Researcher: The target is FAD synthase (ribL) from Halorubrum lacusprofundi: MTRVVAQGTFDLLHPGHVHYLEDAATYGDELHAIVARRTNVTHKPAPILCAEQRRDMVAALTAVDEAHLGHPEDVFVPIQRLDPDVIVLGFDQHHDEADIAAALAERGIDCRVERASGRDPRYEDELLSSGDIVDRILKQRGSDCDGAREGQR

The starting antibody Fv is: VH: EVQLVQSGAEVKKPGESLKISCKGSGYSFTTYMIGWVRQMPGKGLEWMGFIFPADSDTRYSPSFQGQVTISADKSISTAYLQWSSLKASDTAMYYCAKPWRFNDHYPFDYWGQGTLVTVSS VL: DIVMTQSPDSLAVSLGERATINCKSSQSILYSSKNKNYLAWYQQKPGQPPKLLIYWASTLESGVPDRFSGSGSGTDFTLTISSLQAEDVAVYYCQQYIRLPHTFGQGTKVEIK

This is the structural model for those sequences.
């Protein structure tokens, strides 16, 4: 049995998230997903959904055996608790595999670091980021306060 | 030296509440799980559950889910096992124990001395 | 739940003779990626907490006499005391720790014959 960890914000779920988790699951027998706390999302807009709801949605995905909340201060706490065999980084996550591996080794976690493949768009109007979903919503529904759509396509 | 020191023996009546403790010393309390094990008189060992004190992640054996509460206070390196309403069938020796590494995939290398709980009318 | 079954329930052995205790799991407890059997043996003397003897089925805990040994794989495991000493009178438990809930065998009482 091989335990795999994947980590991300997983705000508004989209096919990119599903692909990431399905690809991560191929590295082992048991996939654990860690859902980042709002306080640890520092390089993009804060998530729309609360961490508990994001965790519950991820837990419902077929590829995921268990979903966990991240730690509010130290992202390695749940990783240390899980003691995984493999951590799979998202395709476009900015973390360096070597830096992550070094941080794991420092904490006594004997774990391989891998990176998931990317997902190409399969449909002409497909949205593959939570940001794109938010932008679409704002363009289609967010103009109620300003009284008009600005020529939406 | 690693030590787990438990609170003293308890004699209770059915329906009463109880909270027993396990204080850890000589190691990094927050980075190791603490487990609770029941031993009924003349019987074997039963794993009840554990807590990871750093994030309070708590797991229960199905047999004990909803029957007890496991908690920890990191500031005093202490784990707790508590009942809201004791039953005569809760009469047992209760041990706390820690794994030799972070989590539940490791055996218990240190055990507390035990807390005898007696529940009788 | 993984059921752990020990045999015999009790065992009387003369000083200096071999004691053998068997433990069987209802499912394999081999963690395949690490190639380790997640099986521990504990000794519990009267009035004392359990003491870890063996982990990963065959690895001796520090400070445990080498007359104790563990063997087996998958579902069938054995604890052996090669030359029984008076201080070995105890109840011995196996435990799986591969998956929650962790489960113990019912115990084997070892006595001097």

Modeller: Every structure and binding outcome here comes from computation, and none from measurement.

Researcher: Numbering sequentially along each chain, what does light-chain Y31L in CDR-L1 do?

Modeller: Predicted affinity is about the same, so the parent stays. Leucine still rests against target M1 but gives up tyrosine's packing and hydrogen bond with target D85. Meanwhile, CDR-H3 trades hydrogen bonds for packing on target D83 and G108, which may help balance the losses.

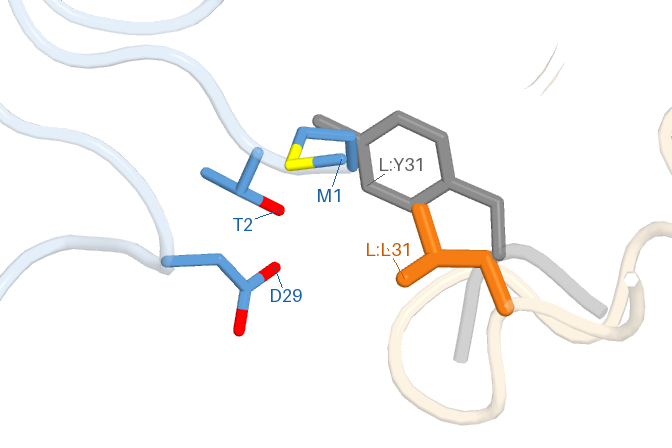
Light-chain Y31L near target M1, T2 and D29, with the parent overlaid on the mutant's pose, the old side chain gray, the new one orange and target residues blue. In every panel, a dashed line is a polar contact in that particular model; the text counts only contacts that most of the models share.

Researcher: And heavy-chain H105W, in CDR-H3?

Modeller: This mutant is predicted to bind worse. Histidine hydrogen-bonds to target R3, whereas with tryptophan the antibody cannot be placed reliably. The larger ring may be hard to accommodate.

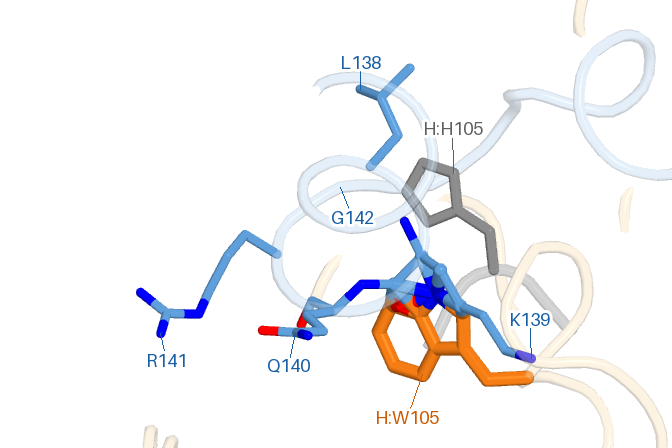
Heavy-chain H105W with target L138 to G142, the parent overlaid on the mutant's pose.

Researcher: What about heavy-chain H105M?

Modeller: Predicted affinity increases, and this becomes the parent. Methionine loses the hydrogen bond to target R3 and only grazes target M1, so the contacts don't explain the gain. A flexible side chain may simply fit more easily than either ring.

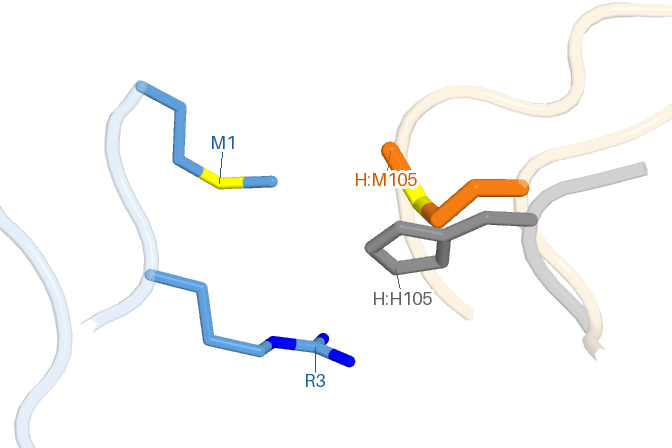
Heavy-chain H105M with target M1 and R3.

Researcher: How does heavy-chain M33D, in CDR-H1, fare?

Modeller: It brings a large predicted loss. Methionine lies against target R81, and the aspartate mutant has no dependable pose. Although an acid beside arginine sounds attractive, this position probably needs the packing surface of a longer, less polar side chain.

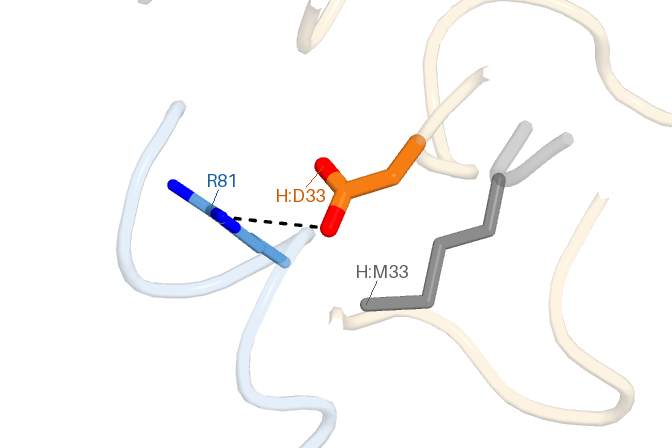
Heavy-chain M33D with target R81.

Researcher: What happens with light-chain K34A, in CDR-L1?

Modeller: Predicted affinity is lower, so lysine stays. Its salt bridge to target D85 disappears, and alanine only brushes target M1. Light-chain Y31 also loses its hydrogen bond to D85 and turns to target T2 and D29. That suggests a polar partner for D85 helps position this loop.

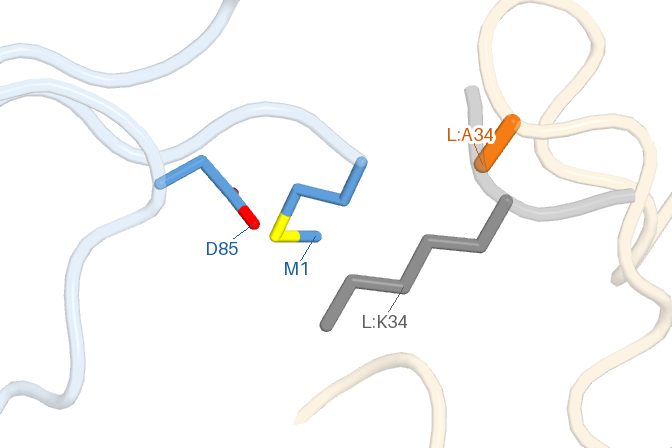
Light-chain K34A with target M1 and D85.

Researcher: Back in CDR-H1, what about heavy-chain M33W?

Modeller: Predicted binding is essentially unchanged, and the parent is kept. Tryptophan covers target R81, as methionine does. Heavy-chain D104 gains a salt bridge to target R3, but heavy-chain Y106 loses its hydrogen bond to target D83, and heavy-chain N103 shifts from the target backbone to D83. There seems to be room for a large ring.

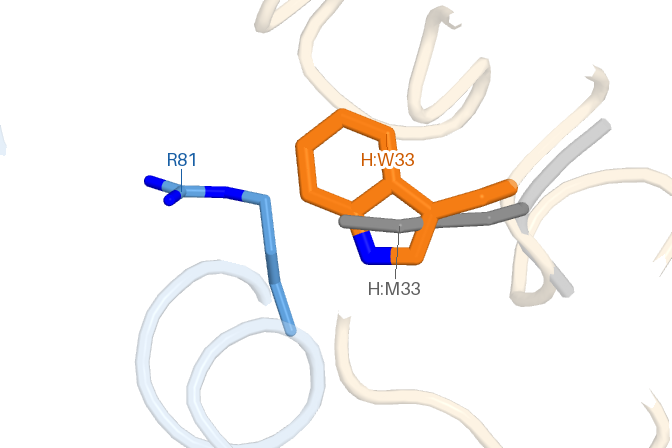
Heavy-chain M33W with target R81.

Researcher: And heavy-chain M33Y?

Modeller: A slight predicted gain makes this the parent. Tyrosine keeps the contact with target R81, and aromatic rings generally suit arginine's flat, charged end. CDR-H3 rearranges much as it does with tryptophan, while light-chain S33 gains a hydrogen bond to target D29. The contacts don't clearly account for tyrosine's small edge.

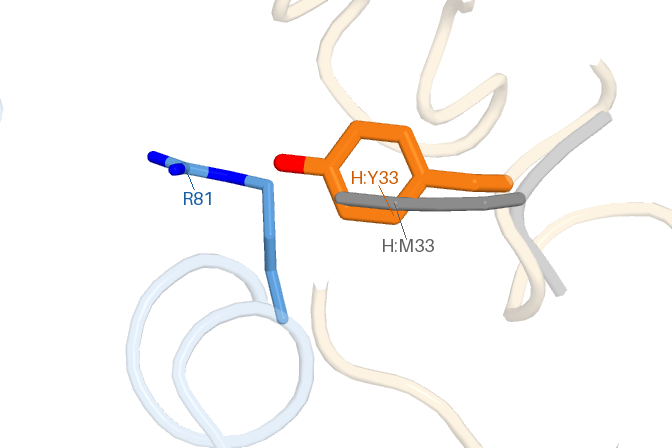
Heavy-chain M33Y with target R81.

Researcher: What does heavy-chain N103A do in CDR-H3?

Modeller: Predicted affinity holds level, so the substitution isn't carried forward. Asparagine hydrogen-bonds to target D83, while alanine just sits against target R81 and D83. Neighbouring heavy-chain D104 gains a backbone hydrogen bond with R81, which may compensate.

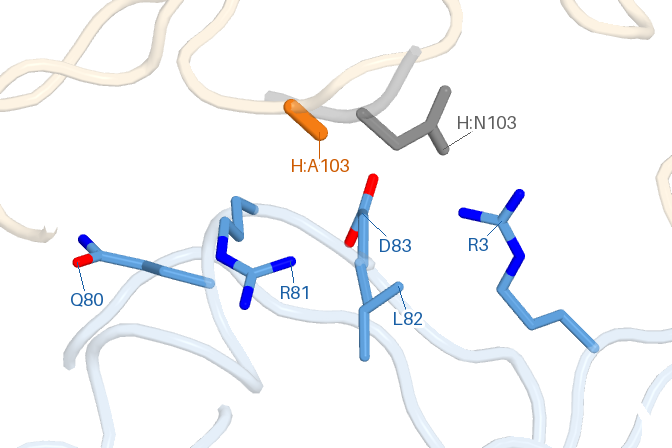
Heavy-chain N103A with target R3 and Q80 to D83.

Researcher: How about heavy-chain N103S?

Modeller: Predicted affinity decreases sharply. The parent's contact with target D83 gives way to a complex too uncertain to interpret. Since alanine is tolerated, losing asparagine's hydrogen bond is not a sufficient explanation, and the cause is unclear.

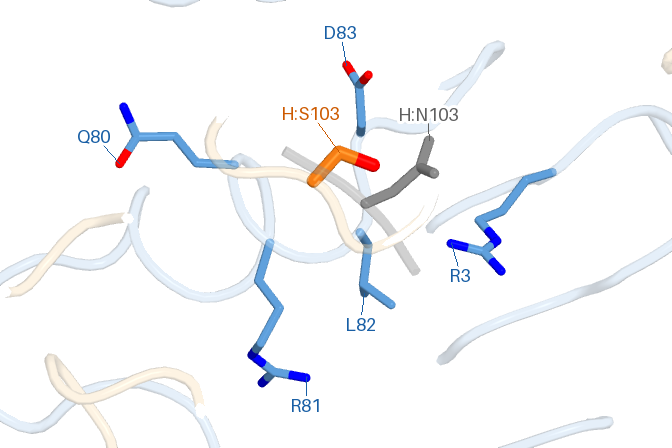
Heavy-chain N103S with target R3 and Q80 to D83.

Researcher: Next door, what about heavy-chain F102K?

Modeller: It is predicted to bind far worse. Phenylalanine nestles against target Q80, D83 and G108, while the lysine mutant has no trustworthy placement. A flexible, charged chain probably cannot replace that broad ring, even with an aspartate nearby.

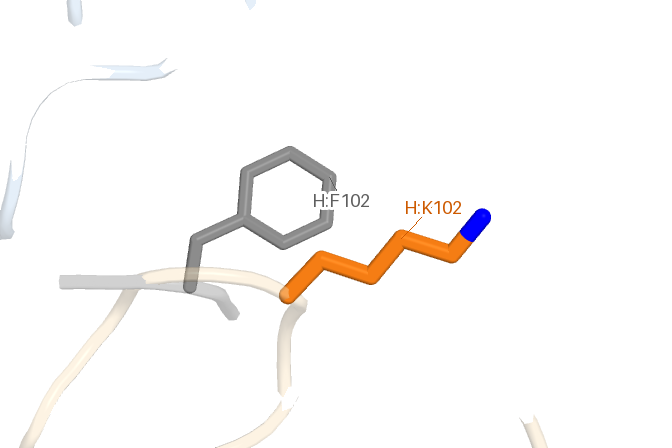
Heavy-chain F102K, the parent overlaid on the mutant's pose, with no target residue close enough to draw.

Researcher: And heavy-chain N103G?

Modeller: That gives a large predicted gain and becomes the parent. Glycine drops asparagine's hydrogen bond and only skims target Q80, R81 and D83. However, heavy-chain F102 now reaches target I109, heavy-chain Y106 regains its hydrogen bond to D83, and light-chain Y31 bonds to the backbone of target R3, though light-chain S33 releases target D29. Neither alanine nor serine helps, so glycine's backbone freedom may be what lets the loop settle.

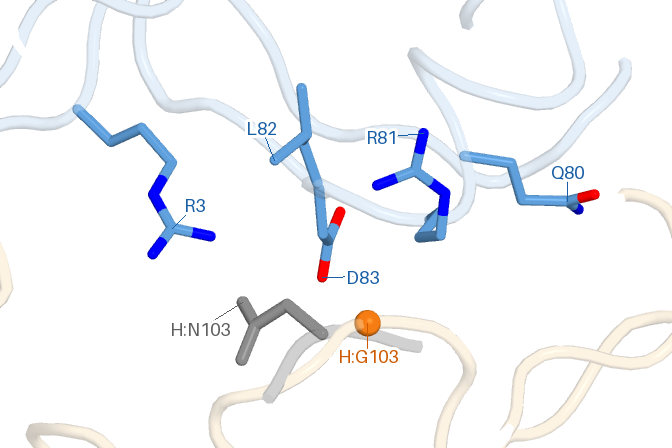
Heavy-chain N103G with target R3 and Q80 to D83.

Researcher: What does heavy-chain F52D do in CDR-H2?

Modeller: Predicted affinity is far lower. Phenylalanine presses against target R81, and with aspartate no reliable binding arrangement emerges. Heavy-chain D55 and D57 already pair with that arginine, so another acid may crowd negative charge while removing useful packing.

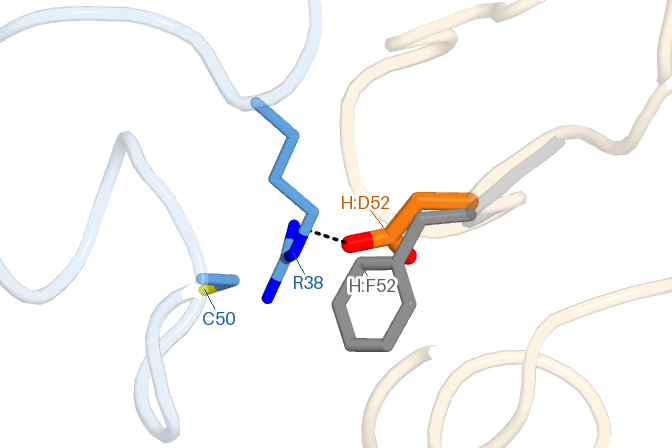
Heavy-chain F52D with target R38 and C50, the parent overlaid on the mutant's pose.

Researcher: How does heavy-chain F102T compare with the parent?

Modeller: The predicted loss is large. The ring spans target Q80, D83, G108 and I109, but threonine reaches only Q80. Heavy-chain R101 also loses its salt bridge to D83 and its hydrogen bond to the G108 backbone, suggesting that phenylalanine helps hold its neighbour in place.

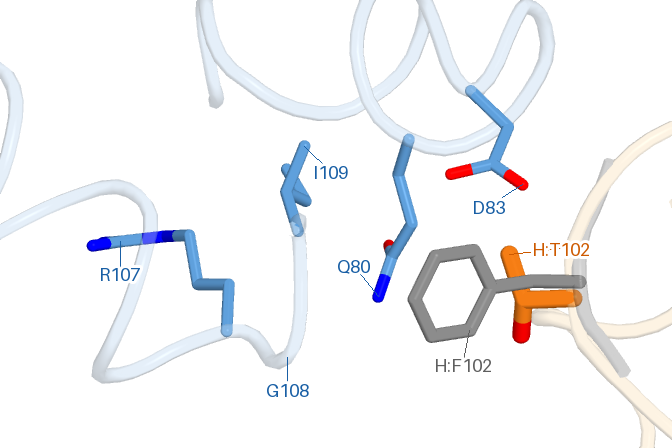
Heavy-chain F102T with target Q80, D83 and R107 to I109.

Researcher: And light-chain K34H?

Modeller: It is predicted to bind slightly better and is kept. In this parent, lysine scarcely reaches target D85, whereas histidine hydrogen-bonds to it. A well-placed polar contact may be worth more than a loosely positioned charge.

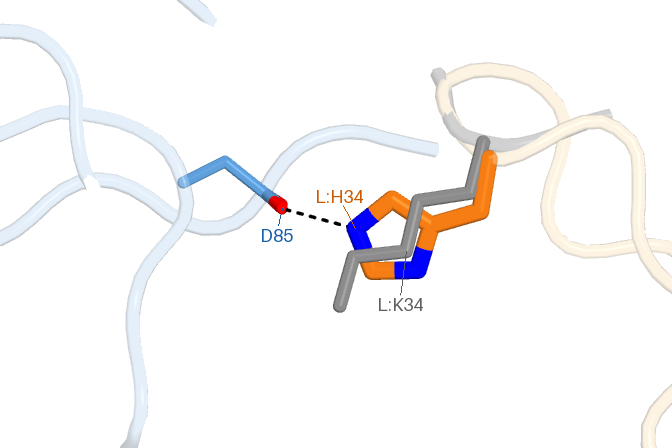
Light-chain K34H with target D85.

Researcher: Which design comes out best overall?

Modeller: The one combining heavy-chain M33Y, N103G and H105M with light-chain K34H. It is predicted to bind far better than the start, with a confidently modelled interface: VH: EVQLVQSGAEVKKPGESLKISCKGSGYSFTTYYIGWVRQMPGKGLEWMGFIFPADSDTRYSPSFQGQVTISADKSISTAYLQWSSLKASDTAMYYCAKPWRFGDMYPFDYWGQGTLVTVSS VL: DIVMTQSPDSLAVSLGERATINCKSSQSILYSSHNKNYLAWYQQKPGQPPKLLIYWASTLESGVPDRFSGSGSGTDFTLTISSLQAEDVAVYYCQQYIRLPHTFGQGTKVEIK

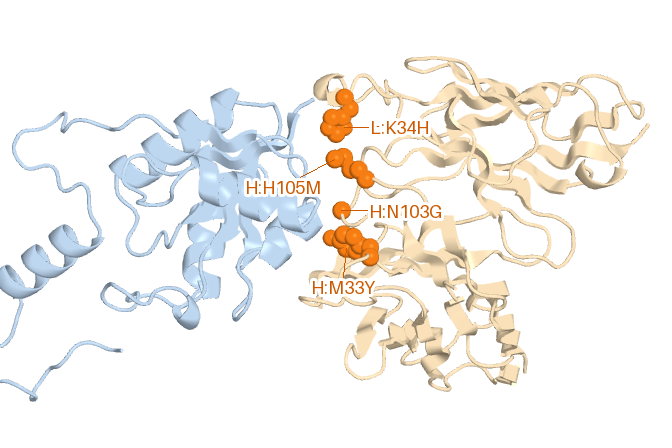
The final complex, with the target pale blue, the binder pale orange and side chains that differ from the start as orange spheres.

Researcher: So what does this target want from a binder?

Modeller: The predictions favor surrounding the target's helical R81 with packing from heavy-chain Y33 and F52 and salt bridges from heavy-chain D55 and D57. In CDR-H3, they favor phenylalanine at 102 against target Q80, D83, G108 and I109, glycine at 103 and flexible methionine at 105. Light-chain 34 does best with a hydrogen-bonding partner for target D85. Heavy-chain R59, R101 and D104 pair with target E66, D83 and R3 respectively, although no substitution tests them, or heavy-chain D55 and D57.

On the heavy chain, the predictions argue against aspartate at 33 or 52, lysine or threonine at 102, serine at 103 and tryptophan at 105, and on the light chain against alanine at 34. Where a side chain supplies packing, they favor keeping that surface over trading it for a seemingly complementary charge.